Target, an EthD family reductase from Sphingomonas: MTTLVVTYPVKDGATFDVRYYVARHIPLAREKWTQYGLTSARALIPEGPGAAYFAIAILDFTDAAAADRAIESPEAAEVIGDVANFTDQPAVVTRCAER

Starting antibody Fv: VH: QVQLQQSGAELVKPGASVKLSCKASGYTIKNPYAYWVKQRPGQGLEWIGEINLVTGDTNFNEKFKSKATLTVDKSSSTAYMQLSSLTSEDSAVYYCTRGILFKYWGQGTLVTVSA VL: DIQMTQSPASLSVSVGETVTITCRASENVYGEVAWYQQKQGKSPQLLVYAAWRKIDGVPSRFSGSGSGTQYSLKINSLQSEDFGSYYCQHNYELPVTFGGGTKLEIK

Co-folded model of the target and the binder:
Amino acid sequence: MTTLVVTYPVKDGATFDVRYYVARHIPLAREKWTQYGLTSARALIPEGPGAAYFAIAILDFTDAAAADRAIESPEAAEVIGDVANFTDQPAVVTRCAER
Amino acid sequence: QVQLQQSGAELVKPGASVKLSCKASGYTIKNPYAYWVKQRPGQGLEWIGEINLVTGDTNFNEKFKSKATLTVDKSSSTAYMQLSSLTSEDSAVYYCTRGILFKYWGQGTLVTVSA
Amino acid sequence: DIQMTQSPASLSVSVGETVTITCRASENVYGEVAWYQQKQGKSPQLLVYAAWRKIDGVPSRFSGSGSGTQYSLKINSLQSEDFGSYYCQHNYELPVTFGGGTKLEIK
Repeated sequence: MTTLVVTYPVKDGATFDVRYYVARHIPLAREKWTQYGLTSARALIPEGPGAAYFAIAILDFTDAAAADRAIESPEAAEVIGDVANFTDQPAVVTRCAER
Repeated sequence: QVQLQQSGAELVKPGASVKLSCKASGYTIKNPYAYWVKQRPGQGLEWIGEINLVTGDTNFNEKFKSKATLTVDKSSSTAYMQLSSLTSEDSAVYYCTRGILFKYWGQGTLVTVSA
Repeated sequence: DIQMTQSPASLSVSVGETVTITCRASENVYGEVAWYQQKQGKSPQLLVYAAWRKIDGVPSRFSGSGSGTQYSLKINSLQSEDFGSYYCQHNYELPVTFGGGTKLEIK
């Protein structure tokens, strides 16, 4: 199992629409990437002042090759392009292995 | 600076329909959604619904689902709202909004329904 | 639908005073509350989102706070340009709803 952790760093003056992210973006990622072995997508919304991120997504794939196919897929353009609909911040993607 | 230009004030009779428009000018807004908000004097603000200007997909506040029809001219990216079967309850200022978290607001369109 | 109960409905204050406007959601909105200022004859302007996050250009005298069902907008050392109406709004789920508003009048 390979996990992609997607973070959106907090920046003064930036915007992040949590409702859209949870209700539209995460389901879009599931819709487009399940065919490439995405097995779980969870949105974690930090609570309160002082958090380093607007949001964190935990995306589990069957293996590293599956995650690569999803990121390199034609459908990735739609998932990545949707980011402008909920934030002006870049997504930071970190590949992780559970230990 | 982003400007949302709304159509001019309307004076209409009960039972008629009116079609309001909203078009962005200035910088291109990447978010494709346009939203509509009603404001009656003393009643505050009510969200009517939204339309995706690229796909035409809509969502409505159930209160307004039979009152409002949202459409788009995709070639100009102009949002429209038609209000049907007008009554005095529909007399209000109607705003369009664009952008993440309703960041950009039009100047409003006053609709007055008078017998 | 989630209701936003805003208080007070109006407030008469002097320049230099500190004002607190409150908003109660009928259920937990997880901090997804925005605040708008509407000056006479103008459209609303977003000041705060996500309970406490200020939009660029909003003066430091404005601050938002709260969690769960209870939220506040505070204006320290009120200026003459601050009068007008203020609205809270939840952005937790559709339909989004607004509070009834607070008219801030200069004494």

The site centres on the target's loop from Gly13 to Asp17 and the following helix, which carries Val18, Arg19, Tyr20 and Arg24. The antibody's heavy chain (HC) also reaches Ala84 to Thr87, while its light chain (LC) reaches Gly48, Pro49 and Phe54. Binder residues carry HC or LC, unprefixed residues are the target's, and numbering is sequential along each chain.

All structures and binding effects here come from computed models of the complex, not from measurement. Each trial modifies the best design so far, the incumbent, and is compared with it.

## Trial 1: HC 100, LC 53

Problem: What follows from HC p.Ile100Tyr in CDR-H3 with LC p.Arg53Glu in CDR-L2?

Solution: Predicted binding is reduced, so the incumbent stays. The tyrosine adds hydrogen bonds to the Ala84 and Thr87 backbones but loses isoleucine's contact with Asn85, and HC Asn31 loses its bond there too. LC Glu53 gives up arginine's contact with Phe54. Either substitution could be responsible.

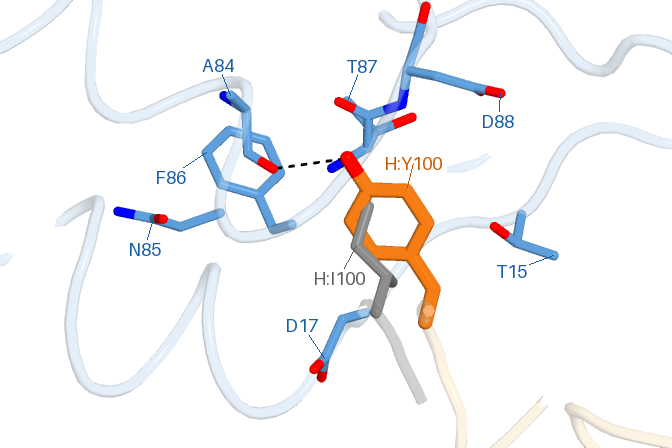
HC p.Ile100Tyr near Ala84 to Asp88, with the old side chain gray, the new one orange and target residues blue. Here and below, any dashes link polar atoms that lie close in one sampled model; the discussion ignores those that don't recur across predictions.

## Trial 2: HC 101, LC 52

Problem: How do two smaller side chains fare, HC p.Leu101Val in CDR-H3 and LC p.Trp52Tyr in CDR-L2?

Solution: Predicted binding is essentially unchanged, and neither is kept. Valine, like leucine, lies against Thr15 and Asp17. Tyrosine preserves the aromatic packing against Gly48 and Pro49 and adds a hydrogen bond to the Gly48 backbone.

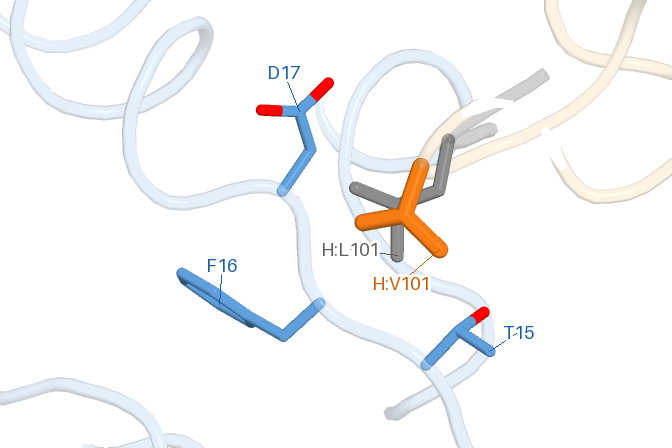
HC p.Leu101Val beside Thr15, Phe16 and Asp17.

## Trial 3: LC 32 and 94

Problem: What about LC p.Glu32Val in CDR-L1 with LC p.Leu94Asn in CDR-L3?

Solution: The pair is predicted to weaken binding and is dropped. Valine keeps glutamate's contact with Val18. Asparagine trades leucine's packing against Arg19 for a hydrogen bond, and HC Glu50 gains a salt bridge to that arginine. These polar links may not repay the lost nonpolar contact.

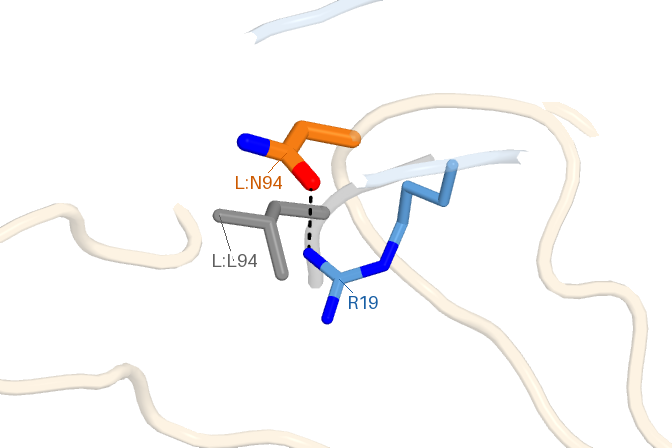
LC p.Leu94Asn beside Arg19.

## Trial 4: LC 53 and 92

Problem: What happens with LC p.Arg53Ser and, in CDR-L3, LC p.Tyr92Asp?

Solution: Predicted affinity is far lower, and the incumbent stands. Beforehand, LC Arg53 rests against Phe54 and LC Tyr92 grazes Arg19. The variant cannot be placed reliably on the target, so no new contacts can explain the drop.

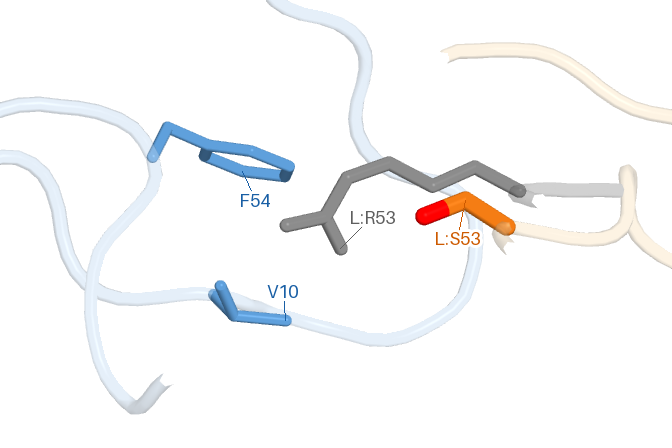
LC p.Arg53Ser with Val10 and Phe54.

## Trial 5: LC 31 and 52

Problem: What if LC p.Trp52Tyr is paired with LC p.Gly31Tyr in CDR-L1?

Solution: The pair is predicted to strengthen binding, giving a new incumbent. Where glycine makes no lasting contact, LC Tyr31 lies against Glu47 and Gly48. LC Tyr52 again bonds to the Gly48 backbone. Given trial 2, the added ring at LC 31 seems the likelier contributor, though it is not tested alone.

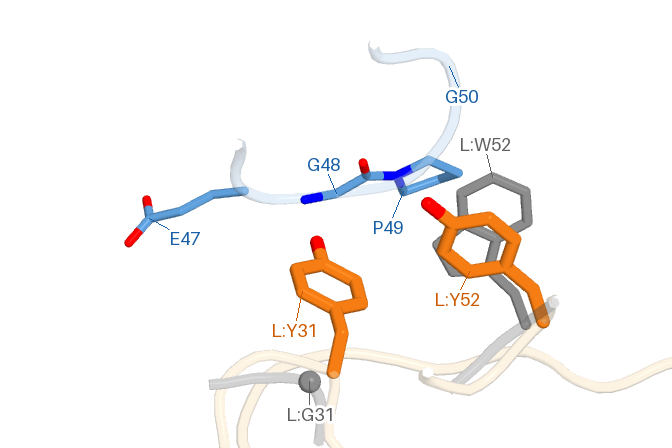
LC p.Gly31Tyr and p.Trp52Tyr along Glu47 to Gly50.

## Trial 6: HC 30, LC 94

Problem: How does LC p.Leu94Asn do alongside HC p.Lys30Tyr in CDR-H1?

Solution: The predicted effect is negative, and both are discarded. Tyrosine settles against Ala84, which lysine only brushes, while asparagine again swaps packing for a hydrogen bond to Arg19. Two losses with different partners suggest that leucine suits this spot better.

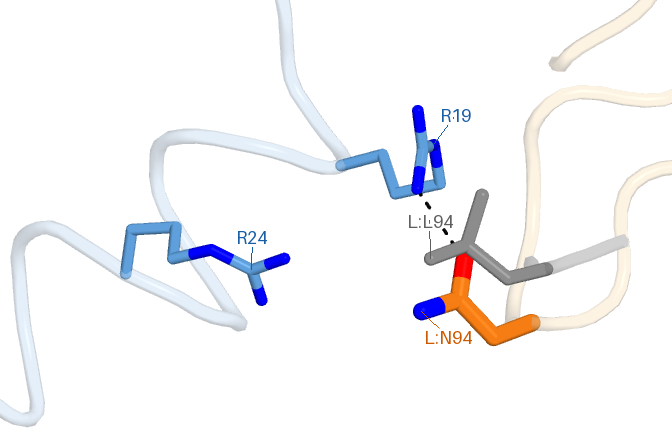
LC p.Leu94Asn with Arg19 and Arg24.

## Trial 7: HC 32 and 50, LC 31 and 32

Problem: What comes of HC p.Pro32His in CDR-H1, HC p.Glu50Lys in CDR-H2, LC p.Tyr31Trp and LC p.Glu32Phe?

Solution: The set is predicted to destabilize the complex greatly and is dropped. No trustworthy arrangement emerges. In the incumbent, HC Glu50 forms a salt bridge with Arg24, so repulsion from lysine is a plausible cause, although the other substitutions may contribute.

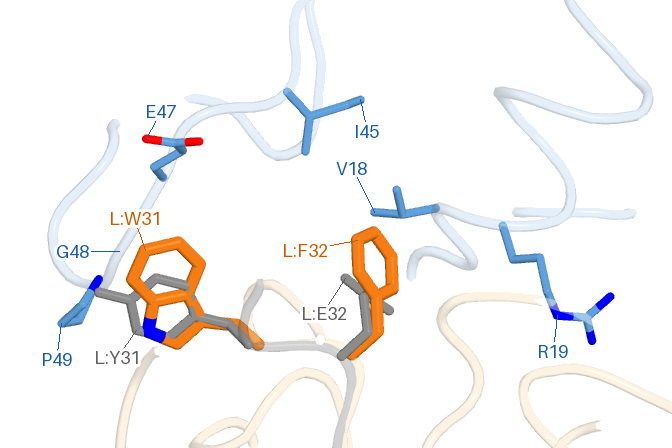
LC p.Tyr31Trp and p.Glu32Phe, laid onto the earlier design's pose, near Val18, Glu47 and Gly48.

## Trial 8: HC 101, LC 91

Problem: What does HC p.Leu101Ile do together with LC p.Asn91Arg in CDR-L3?

Solution: Predicted affinity is lower, so neither carries forward. Isoleucine retains the Thr15 and Asp17 contacts. Arginine forms a salt bridge with Asp17, whereas asparagine hydrogen-bonds to both Asp17 and Arg19. A neutral amide probably serves these opposite charges better.

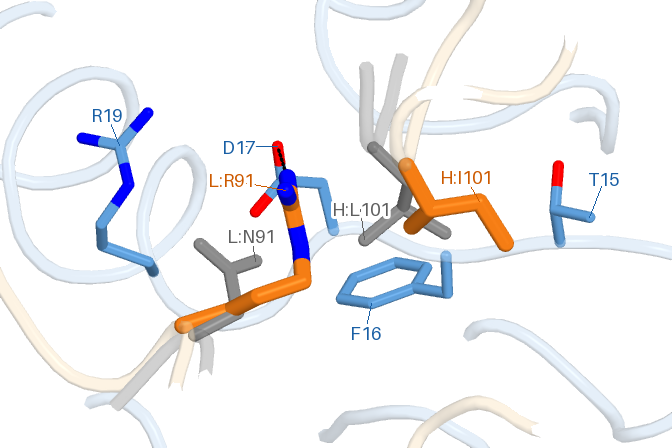
HC p.Leu101Ile and LC p.Asn91Arg near Thr15, Asp17 and Arg19.

## Trial 9: HC 33, LC 56

Problem: What results from HC p.Tyr33Phe in CDR-H1 and LC p.Asp56Ile in CDR-L2?

Solution: The predicted effect is about neutral, and the incumbent remains. Phenylalanine loses the hydroxyl's bond to Arg24 but still leans on Tyr20 and Arg24. Isoleucine meets Gly13 as aspartate does. Neither polar group appears essential here.

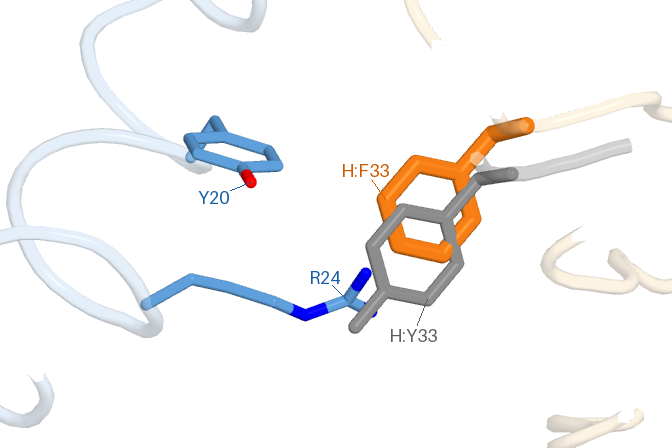
HC p.Tyr33Phe beside Tyr20 and Arg24.

## Trial 10: HC 100, LC 31, 49 and 92

Problem: Where do HC p.Ile100Val, LC p.Tyr31Trp, LC p.Tyr92Asn and the framework substitution LC p.Tyr49Leu lead?

Solution: They are predicted to weaken binding, and none is kept. Valine loses Asn85 but gains Thr15 and Asp17, while LC 31 and LC 92 keep their contacts. Leucine still touches Thr15 but lacks the hydroxyl that bonds to the Ala14 and Phe16 backbones, a likely cost.

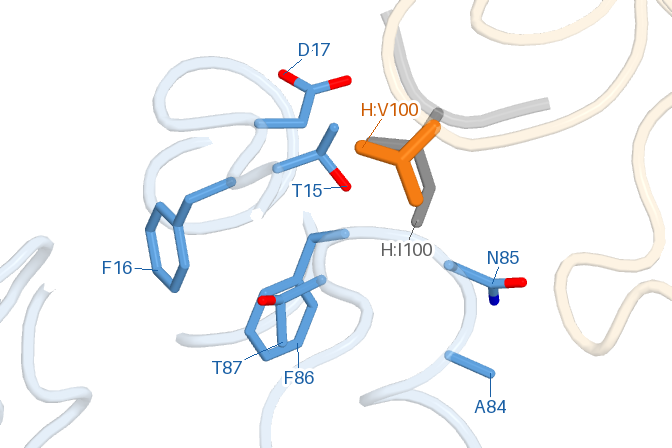
HC p.Ile100Val among Thr15, Asp17, Phe86 and Thr87.

## Trial 11: LC 52 and 92

Problem: And LC p.Tyr52Arg with LC p.Tyr92Asn?

Solution: Predicted binding is sharply reduced, leaving the incumbent in place. Arginine retains Pro49 but loses both the packing and the hydrogen bond at Gly48, where a flat ring probably fits better. LC 92 only skims Arg19 either way, yet may share the blame.

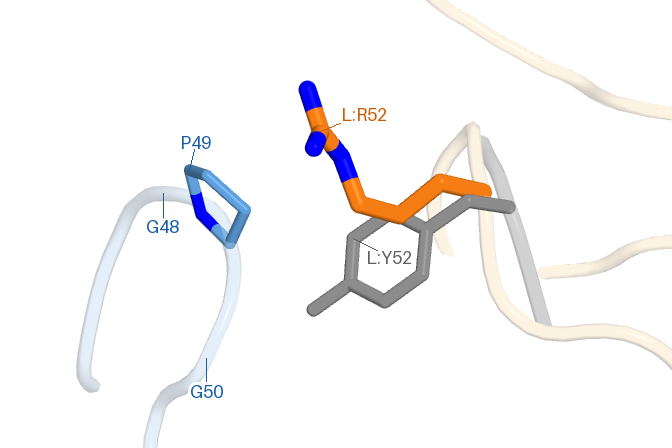
LC p.Tyr52Arg beside Gly48, Pro49 and Gly50.

## Trial 12: LC 49, 53, 91 and 96

Problem: How does the complex respond to LC p.Tyr49Ser, LC p.Arg53Tyr, LC p.Asn91Leu and, in CDR-L3, LC p.Val96Thr?

Solution: Predicted affinity is much lower, and the set is discarded. LC Tyr53 preserves contact with Val10 and Phe54, but LC Ser49 and LC Thr96 have no stable contact, and LC Leu91 cannot make asparagine's bonds to Asp17 and Arg19. Stripping hydrogen bonds from the stretch between Ala14 and Arg19 plausibly accounts for much of the loss.

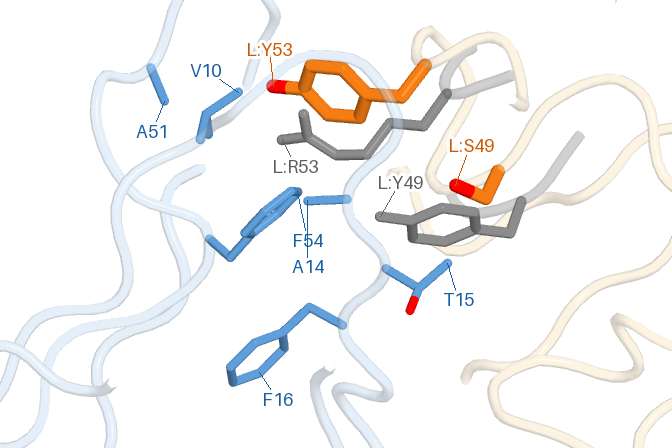
LC p.Arg53Tyr and p.Tyr49Ser with Val10, Ala14 to Phe16 and Phe54.

## Trial 13: HC 100, LC 93

Problem: What is the effect of HC p.Ile100Pro with LC p.Glu93Val in CDR-L3?

Solution: Predicted binding is improved, and this becomes the incumbent. Proline keeps Phe86 but lets go of Asn85 and Thr87, and LC 93 stays marginal to Arg19. The HC Leu101 backbone gains a hydrogen bond to Asp17, while LC Asn91 loses its own, along with its packing against Arg19. Proline may set the loop in a useful shape, but the contacts alone do not explain the gain.

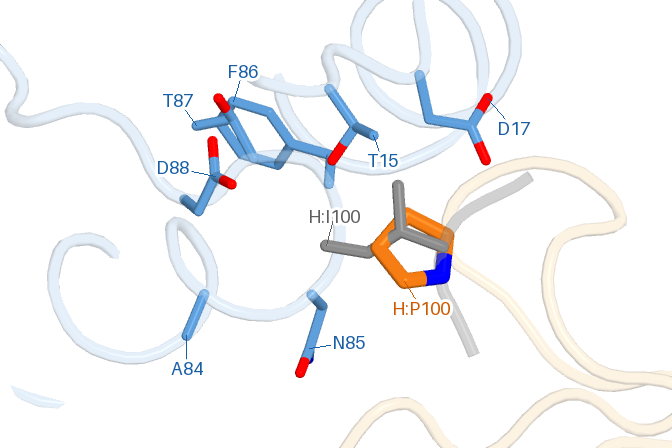
HC p.Ile100Pro near Asp17 and Asn85 to Thr87.

## Trial 14: HC 31, 32 and 101, LC 92

Problem: What follows from HC p.Asn31Ser, HC p.Pro32His, HC p.Leu101Asn and LC p.Tyr92Phe?

Solution: The set is predicted to stabilize the complex and is carried forward. HC Ser31 surrenders the hydrogen bonds to Asn85, but HC His32 bonds to that residue through both backbone and side chain, where proline hardly reaches. HC Asn101 shifts packing from Thr15 to Phe16 and adds bonds to the Phe16 and Asp17 backbones, which seem to suit an amide. LC Asn91 regains Asp17, and LC Phe92 remains peripheral. Credit cannot be divided among the four.

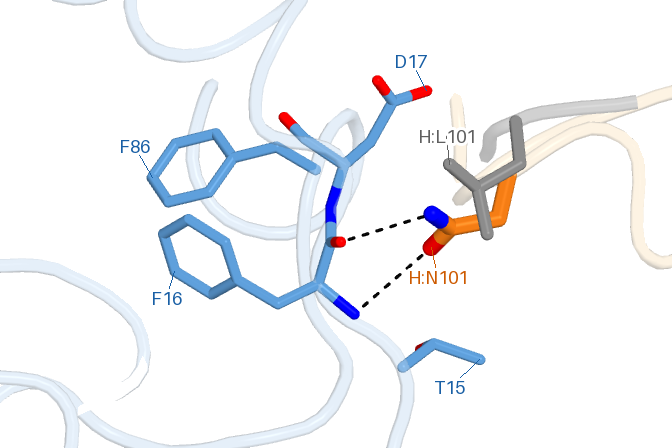
HC p.Leu101Asn with Thr15, Phe16, Asp17 and Phe86.

## Trial 15: HC 30 and 33, LC 54 and 96

Problem: What about HC p.Lys30Thr, HC p.Tyr33Phe, LC p.Val96Pro and, in CDR-L2, LC p.Lys54Leu?

Solution: The predicted effect is strongly negative, so the incumbent holds. HC 30 and LC 54 remain at the fringe, and HC Phe33 adds contact with Arg24 and Asn85. Proline loses valine's packing against Arg19 and might distort CDR-L3, though the contacts hardly account for so large a fall.

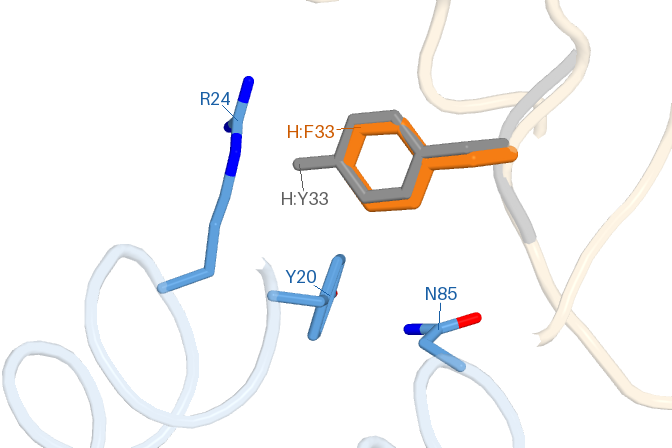
HC p.Tyr33Phe with Tyr20, Arg24 and Asn85.

## Trial 16: HC 31, LC 92

Problem: How do HC p.Ser31Pro and LC p.Phe92Leu fare?

Solution: They are predicted to weaken binding and are not kept. Both positions only graze the target before and after. Elsewhere, HC Ile29 gains Ala84 and LC Val96 loses Arg19, suggesting an indirect effect, perhaps because a ring at LC 92 supports its loop.

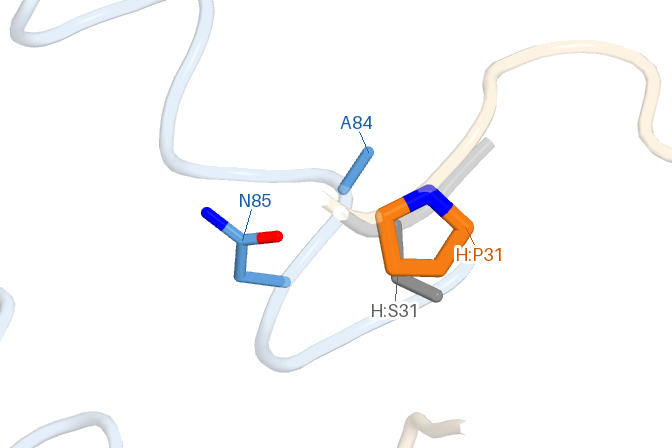
HC p.Ser31Pro beside Ala84 and Asn85.

## What the target wants

The best design comes from trial 14, with a confidently modelled interface and far higher predicted affinity than the start. It carries HC p.Asn31Ser, p.Pro32His, p.Ile100Pro and p.Leu101Asn, with LC p.Gly31Tyr, p.Trp52Tyr, p.Tyr92Phe and p.Glu93Val.

Its sequence: VH: QVQLQQSGAELVKPGASVKLSCKASGYTIKSHYAYWVKQRPGQGLEWIGEINLVTGDTNFNEKFKSKATLTVDKSSSTAYMQLSSLTSEDSAVYYCTRGPNFKYWGQGTLVTVSA VL: DIQMTQSPASLSVSVGETVTITCRASENVYYEVAWYQQKQGKSPQLLVYAAYRKIDGVPSRFSGSGSGTQYSLKINSLQSEDFGSYYCQHNFVLPVTFGGGTKLEIK

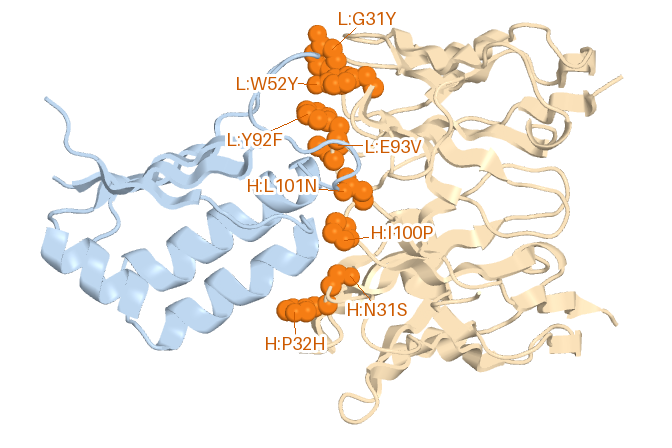
The final complex, with the target pale blue, the binder pale orange and side chains that differ from the start as orange spheres.

Because substitutions come in groups, each preference is an inference. Along Ala14 to Arg19, the predictions favor neutral hydrogen-bonding side chains: LC Tyr49, HC Asn101 and LC Asn91. They favor aromatic rings at LC 31 and LC 52 against Glu47 to Pro49, with HC His32 at Asn85 and compact HC Pro100 at Phe86. Arg19 appears to prefer nonpolar LC Leu94 and LC Val96, while Arg24 pairs with acidic HC Glu50.

The predictions disfavor variants that reverse that charge, replace LC Arg53 beside Phe54, swap out LC Asn91, or remove the ring at LC 49, LC 52 or LC 92. They also caution against assuming that a new hydrogen bond or salt bridge will repay the contacts it displaces.